# Side-chain changes in a nanobody designed against a Streptomyces PqqD family protein

The target is a PqqD family protein from Streptomyces, and the sequence used may be a single domain of it.

Target sequence: MGAKIQRSFDVRTDVATGSVLLVKGLDAYELDGVGAKVWTLCDGSNDVDQIADIVSSEYQVDRGVVLNDVTAFVASMLKAGLLEG

The binder is a nanobody (VHH) of 121 residues.

Starting design: QVQLQESGGGLVQAGGSLRLSCAASGRTFSNDVMGWFRQAPGTEREFVAAIYVLYGYAYYADSVKGRFTISIDKAKNTVYLQMNSLKPEDTAVYYCAARETFSRSGSYQYWGQGTQVTVSS

The site is largely helical. One stretch of the target supplies Val34, Gly35 and Val38, and another runs from Val65 to Ala80, including the acidic Asp69 and the aromatic Phe73. A strand bearing Tyr29 and loop residues such as Val61 complete it. Numbering is sequential along each chain and follows no antibody scheme.

All structures are computed, and every verdict on binding comes from a prediction about the interface, not from measurement. Each mutant is made from, and compared with, the best design so far, called the incumbent.

## 1. Tyrosine 52 to phenylalanine

Changing tyrosine 52 to phenylalanine in the binder's CDR2 is predicted to be deleterious. The tyrosine lies against target Asp69 and Ala72, and hydrogen bonds to the Asp69 side chain and the backbone of Asn68 and Asp69. The mutant cannot be placed reliably on the target. Phenylalanine lacks only the hydroxyl, so those bonds probably matter.

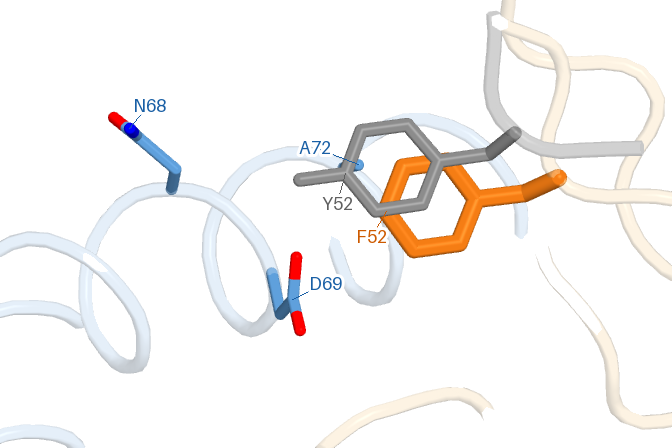
Tyrosine 52 to phenylalanine near target Asn68, Asp69 and Ala72, with the old side chain gray, the new one orange and the target's residues blue. Dashes in these pictures mark polar contacts in a single prediction; the text goes by what most predictions agree on, which may be fewer bonds.

## 2. Tyrosine 57 to leucine

For tyrosine 57 to leucine, also in CDR2, the predicted effect is negative. The original ring covers target Ala72 and Ala75, whose small side chains leave room for a broad group to approach the helix. With leucine the binding mode is uncertain, which suggests that hydrophobicity alone is insufficient here.

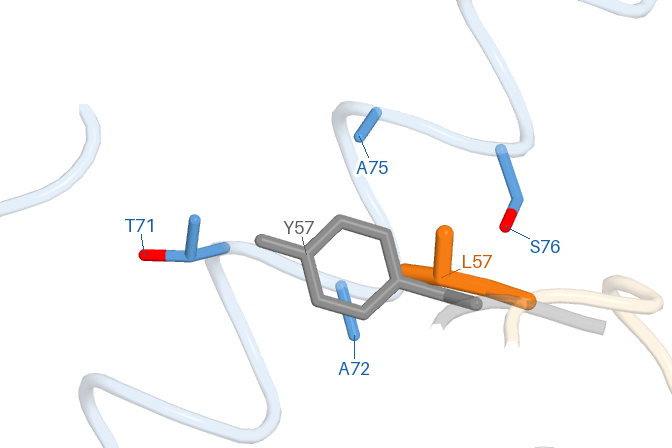
Tyrosine 57 to leucine beside target Thr71, Ala72, Ala75 and Ser76.

## 3. Tyrosine 52 to leucine

Tyrosine 52 to leucine is predicted to be deleterious, and no dependable complex emerges. Like phenylalanine, leucine has no side-chain group that can hydrogen bond to target Asp69, and it also gives up the ring that lay against Ala72.

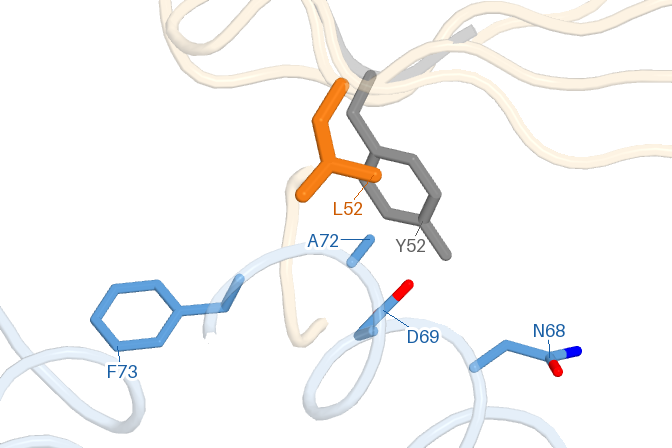
Tyrosine 52 to leucine with target Asn68, Asp69, Ala72 and Phe73.

## 4. Phenylalanine 102 to valine

In CDR3, phenylalanine 102 to valine has a negative predicted effect. The phenylalanine nestles among target Val34, Gly35, Val38, Asp69, Val70 and Phe73, while its backbone hydrogen bonds to Asp69. The mutant's placement is unresolved; valine is probably too short to fill this mostly nonpolar hollow.

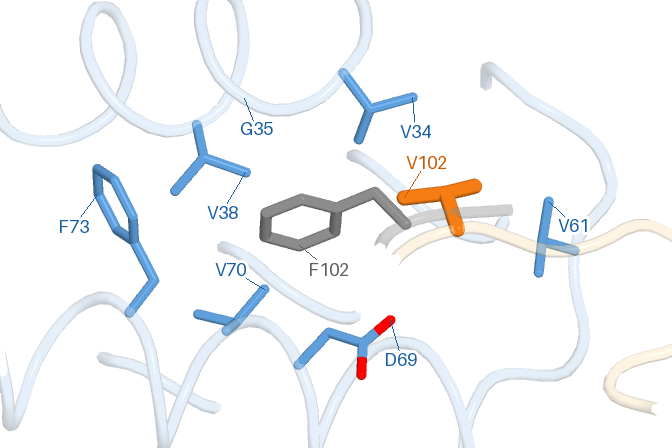
Phenylalanine 102 to valine, overlaid on the incumbent's pose, among target Val34, Gly35, Val38, Asp69, Val70 and Phe73.

## 5. Arginine 99 to isoleucine

Arginine 99 to isoleucine, in CDR3, is predicted to be strongly deleterious. The arginine forms a salt bridge with target Asp69, and without it no convincing arrangement is found. A short, uncharged side chain would presumably deprive the carboxylate of its counter-charge.

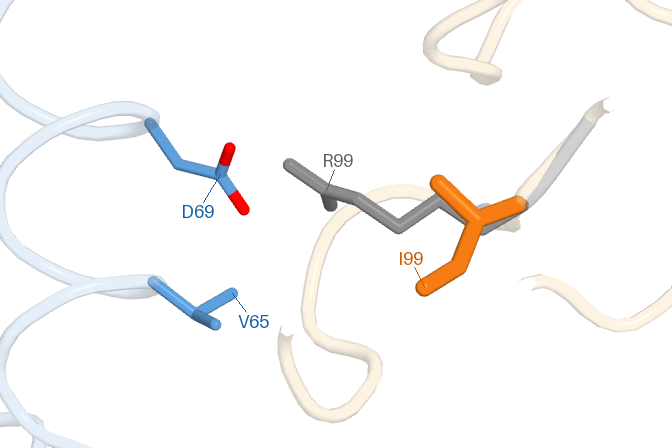
Arginine 99 to isoleucine, overlaid on the incumbent's pose, near target Val65 and Asp69.

## 6. Tyrosine 57 to phenylalanine

The predicted effect of tyrosine 57 to phenylalanine is negative. The ring that met target Ala72 and Ala75 is preserved, yet the complex becomes uncertain. This points to a role for the hydroxyl, but the contacts show no hydrogen bond to the target that would explain it.

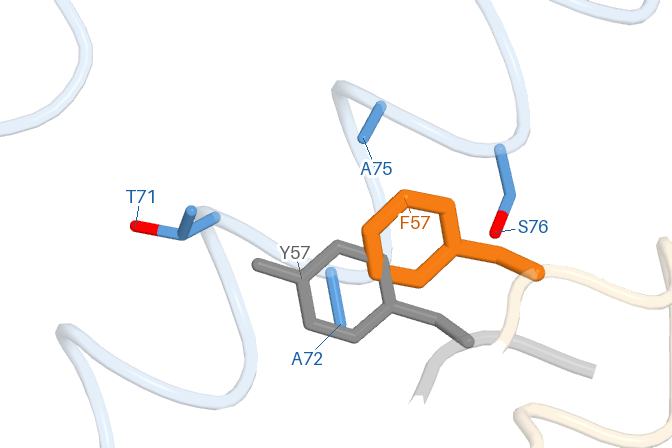
Tyrosine 57 to phenylalanine beside target Thr71, Ala72, Ala75 and Ser76.

## 7. Tyrosine 57 to phenylalanine and glycine 106 to methionine

Combining tyrosine 57 to phenylalanine with glycine 106 to methionine is predicted to be deleterious. Gly106, in CDR3, only grazes target Val65, and the mutant has no trustworthy model showing where methionine would go. The change at 57 is unfavorable alone, so methionine evidently does not rescue it, but its own effect is unknown.

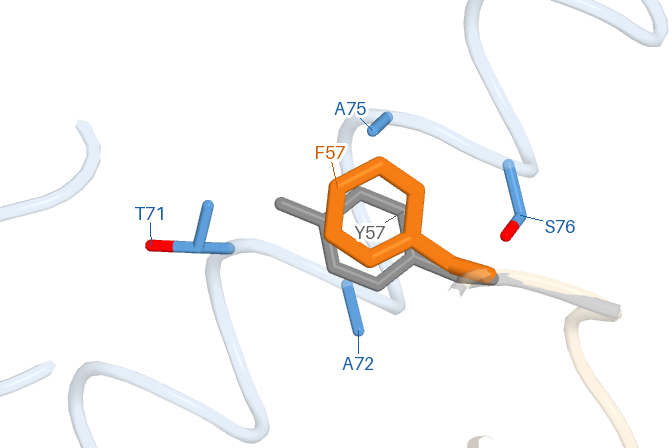
Tyrosine 57 to phenylalanine, overlaid on the incumbent's pose, with target Thr71, Ala72, Ala75 and Ser76.

## 8. Tyrosine 55 to leucine and serine 105 to threonine

Combining tyrosine 55 to leucine with serine 105 to threonine is predicted to be beneficial. In CDR2, Tyr55 rested on target Ala72, Phe73 and Ser76. Leu55 keeps Ser76 but otherwise meets Tyr29, Met77 and Ala80, a nonpolar patch that plausibly suits a branched aliphatic group. In CDR3, Ser105 had no steady partner, whereas Thr105 brushes target Val65.

Elsewhere, binder Tyr57 gains contact with target Ser76, and binder Arg104 loses its close contact with target Tyr59. Neither change can be credited separately, and both are carried forward in the new incumbent.

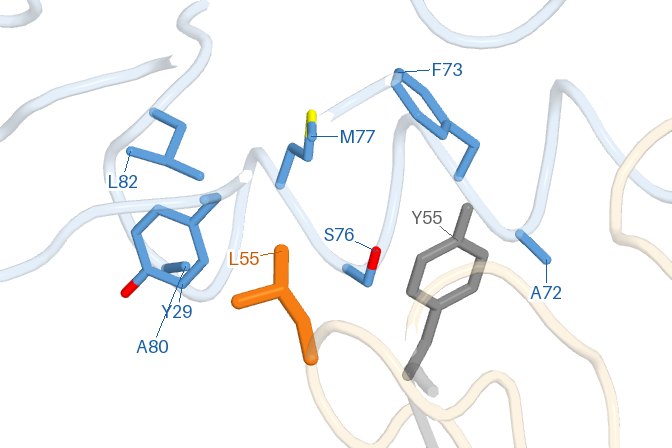
Tyrosine 55 to leucine with target Tyr29, Ala72, Phe73, Ser76, Met77, Ala80 and Leu82.

## 9. Leucine 54 to arginine and tyrosine 57 to phenylalanine

Leucine 54 to arginine together with tyrosine 57 to phenylalanine has a large negative predicted effect. In CDR2, Leu54 leans on target Tyr29, and Tyr57 now spans Ala72, Ala75 and Ser76. The mutant finds no well-defined position. A charge may fit poorly in place of the nonpolar contact with Tyr29, but the change at 57 could account for the loss by itself.

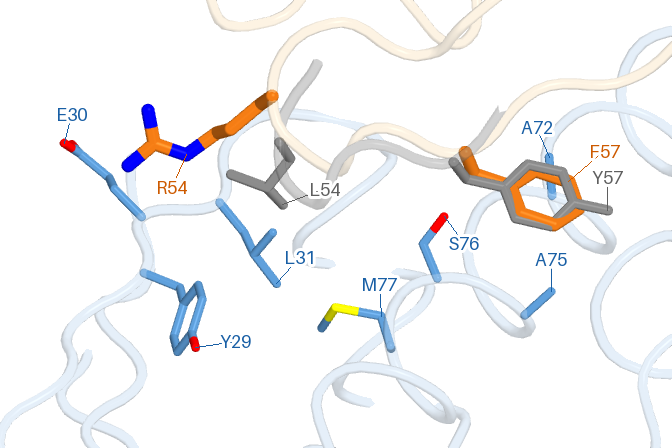
Leucine 54 to arginine and tyrosine 57 to phenylalanine near target Tyr29, Ala72, Ala75 and Ser76.

## 10. Arginine 104 to threonine

With arginine 104 to threonine in CDR3, the predicted effect is positive. The arginine only skims target Tyr59, Gln60, Val61 and Asp62, and forms no salt bridge. Threonine settles against Val61, so a compact side chain with a methyl group may suit this loop better than a long, flexible, charged one. This mutant becomes the incumbent.

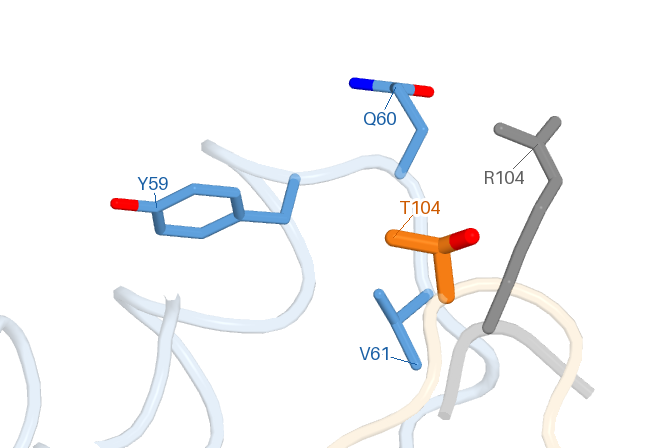
Arginine 104 to threonine beside target Tyr59, Gln60 and Val61.

## 11. Tyrosine 57 to phenylalanine

Made alone in the new incumbent, tyrosine 57 to phenylalanine is predicted to be strongly deleterious. The tyrosine covers target Ala72, Ala75 and Ser76, whereas the mutant cannot be positioned with confidence. The preference for tyrosine thus persists in this background, still unexplained by the contacts.

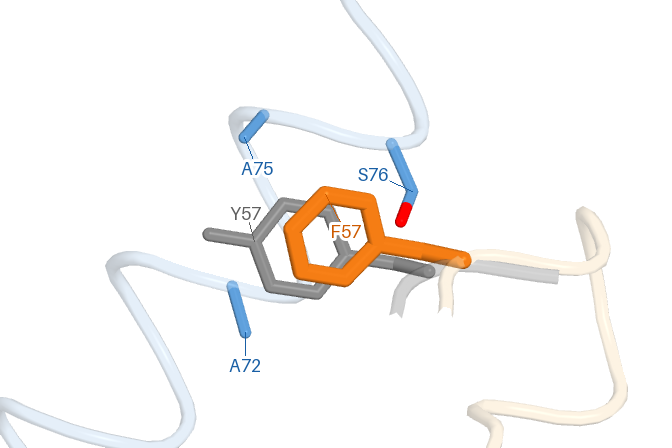
Tyrosine 57 to phenylalanine with target Ala72, Ala75 and Ser76.

## 12. Threonine 101 to tyrosine

Threonine 101 to tyrosine, in CDR3, has a strongly negative predicted effect. The threonine makes only marginal contact with target Asp69, so lost contacts hardly explain why the complex becomes ill-defined. A bulky ring might crowd Asp69 or distort the loop that presents binder Phe102.

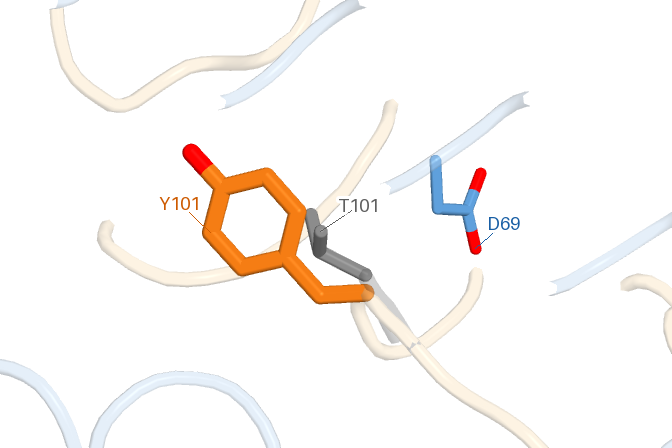
Threonine 101 to tyrosine near target Asp69.

## 13. Phenylalanine 102 to threonine

The change of phenylalanine 102 to threonine is predicted to be highly deleterious, leaving no reliable binding mode. Threonine, like valine, is probably too small to bridge target Val34, Val38, Val70 and Phe73 as the ring does. It would also bring a hydroxyl into largely hydrophobic surroundings.

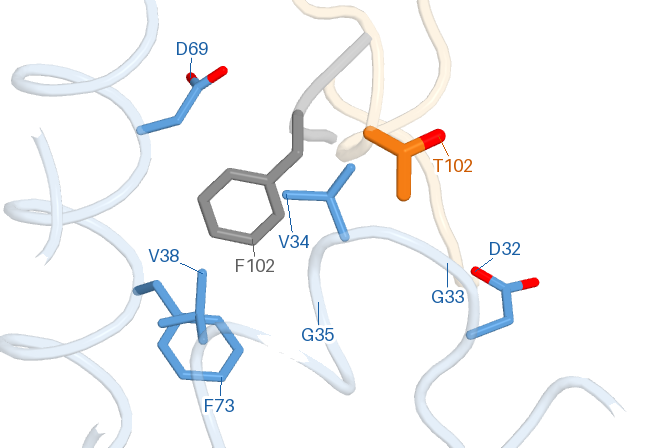
Phenylalanine 102 to threonine, overlaid on the incumbent's pose, near target Val34, Gly35, Val38, Asp69 and Phe73.

## 14. Arginine 99 to lysine and serine 103 to alanine

For arginine 99 to lysine with serine 103 to alanine, both in CDR3, the predicted effect is large and negative. Arg99 pairs with target Asp69, while Ser103 lies at the fringe of Val61. Although lysine keeps the charge, the mutant yields no credible complex. Either change, or both, could be responsible.

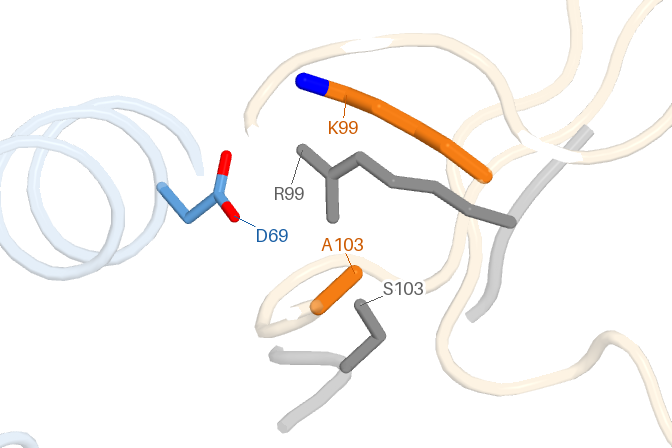
Arginine 99 to lysine and serine 103 to alanine, with target Asp69.

## 15. Tyrosine 52 to asparagine

Tyrosine 52 to asparagine is predicted to be strongly deleterious. In this incumbent the tyrosine hydrogen bonds to target Asp69 and lies against both it and Ala72; the mutant's orientation is undetermined. Asparagine can donate hydrogen bonds but is much shorter, so the position seems to need reach as well as polarity.

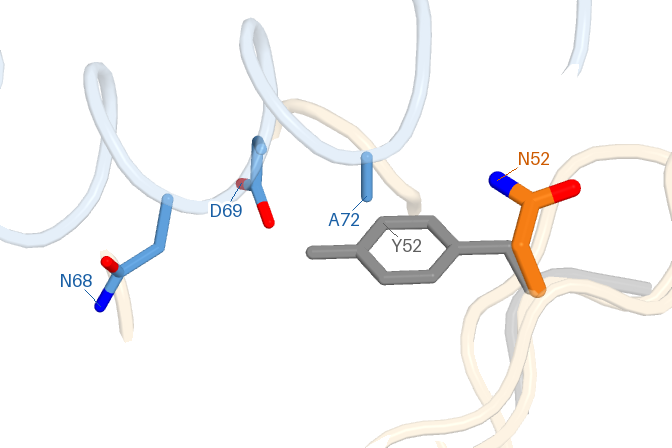
Tyrosine 52 to asparagine, overlaid on the incumbent's pose, near target Asn68, Asp69 and Ala72.

## 16. Tyrosine 59 to leucine

Changing the binder's tyrosine 59 to leucine, in CDR2, has a positive predicted effect. Neither residue has a steady contact with the target, and binder Phe102 actually loses its backbone hydrogen bond to target Asp69. The contacts do not explain the gain, which may be indirect. Leu59 is carried forward in the new incumbent.

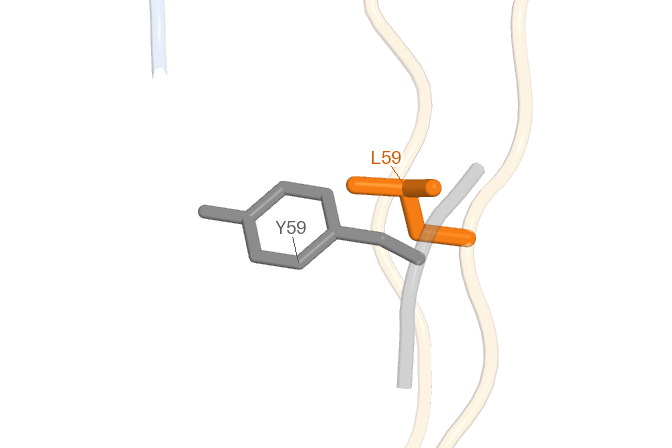
Binder tyrosine 59 to leucine, with no target residue close enough to be drawn.

## 17. Arginine 99 to lysine

On its own, arginine 99 to lysine is predicted to be deleterious. Lysine retains the salt bridge with target Asp69, so charge appears to be only part of the requirement. Arginine's flat guanidinium group, with its additional hydrogen-bond donors, may engage the carboxylate better.

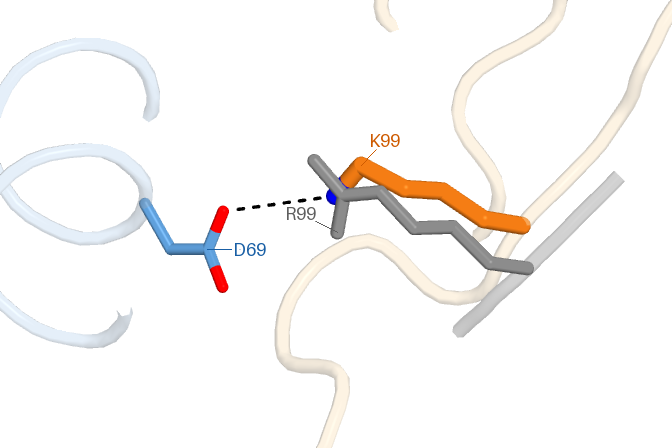
Arginine 99 to lysine beside target Asp69.

## 18. Tyrosine 52 to asparagine

In the Leu59 background, the predicted effect of tyrosine 52 to asparagine is strongly negative. The tyrosine hydrogen bonds to target Asp69 and touches Ala72, while the mutant has no dependable placement. All the replacements tried here are consistent with a need for a donor held at the end of a ring.

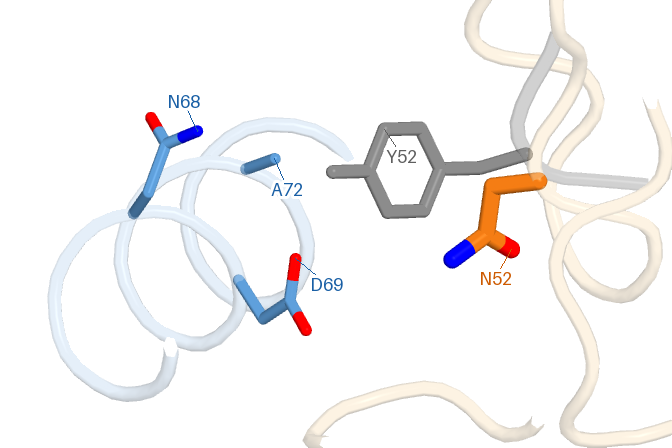
Tyrosine 52 to asparagine with target Asn68, Asp69 and Ala72.

## The best design and what the target favors

The best design is mutant 16, which carries Leu55, Leu59, Thr104 and Thr105. It is predicted to be far better than the starting design, although confidence in its modelled interface is only moderate.

Final design: QVQLQESGGGLVQAGGSLRLSCAASGRTFSNDVMGWFRQAPGTEREFVAAIYVLLGYALYADSVKGRFTISIDKAKNTVYLQMNSLKPEDTAVYYCAARETFSTTGSYQYWGQGTQVTVSS

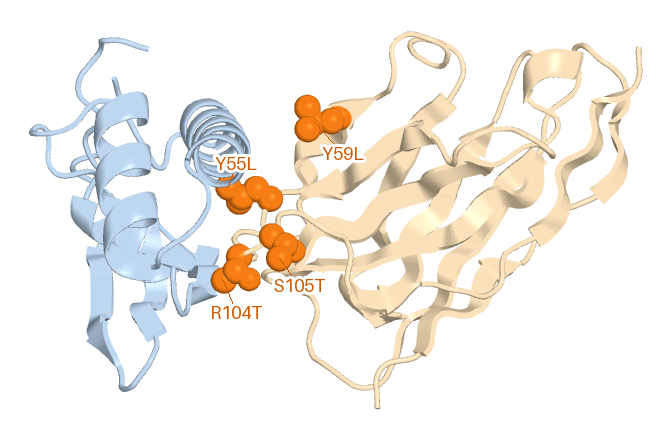
The whole final complex, with the target pale blue, the binder pale orange and the side chains that differ from the start as orange spheres.

The predictions favor a binder that meets target Asp69 with both a hydrogen bond from Tyr52 and a salt bridge from Arg99. Beside these, they favor a large aromatic group, binder Phe102, in the hollow lined by target Val34, Gly35, Val38, Val70 and Phe73. Binder position 57 does best as tyrosine, lying across target Ala72, Ala75 and Ser76.

At the edges, a compact threonine at binder position 104 suits target Val61. Leu55 meets target Tyr29, Ser76, Met77, Ala80 and Leu82, though its predicted benefit is known only together with Thr105. Binder Leu54 also contacts target Tyr29, and binder Asn31 in CDR1 hydrogen bonds to the backbone of target Glu30, but neither is tested alone. Leucine is favored at binder position 59 without evident contact.

The predictions argue against removing the hydroxyl or ring at binder positions 52 and 57, shrinking Phe102, placing a bulky ring at 101, or replacing Arg99, even with lysine.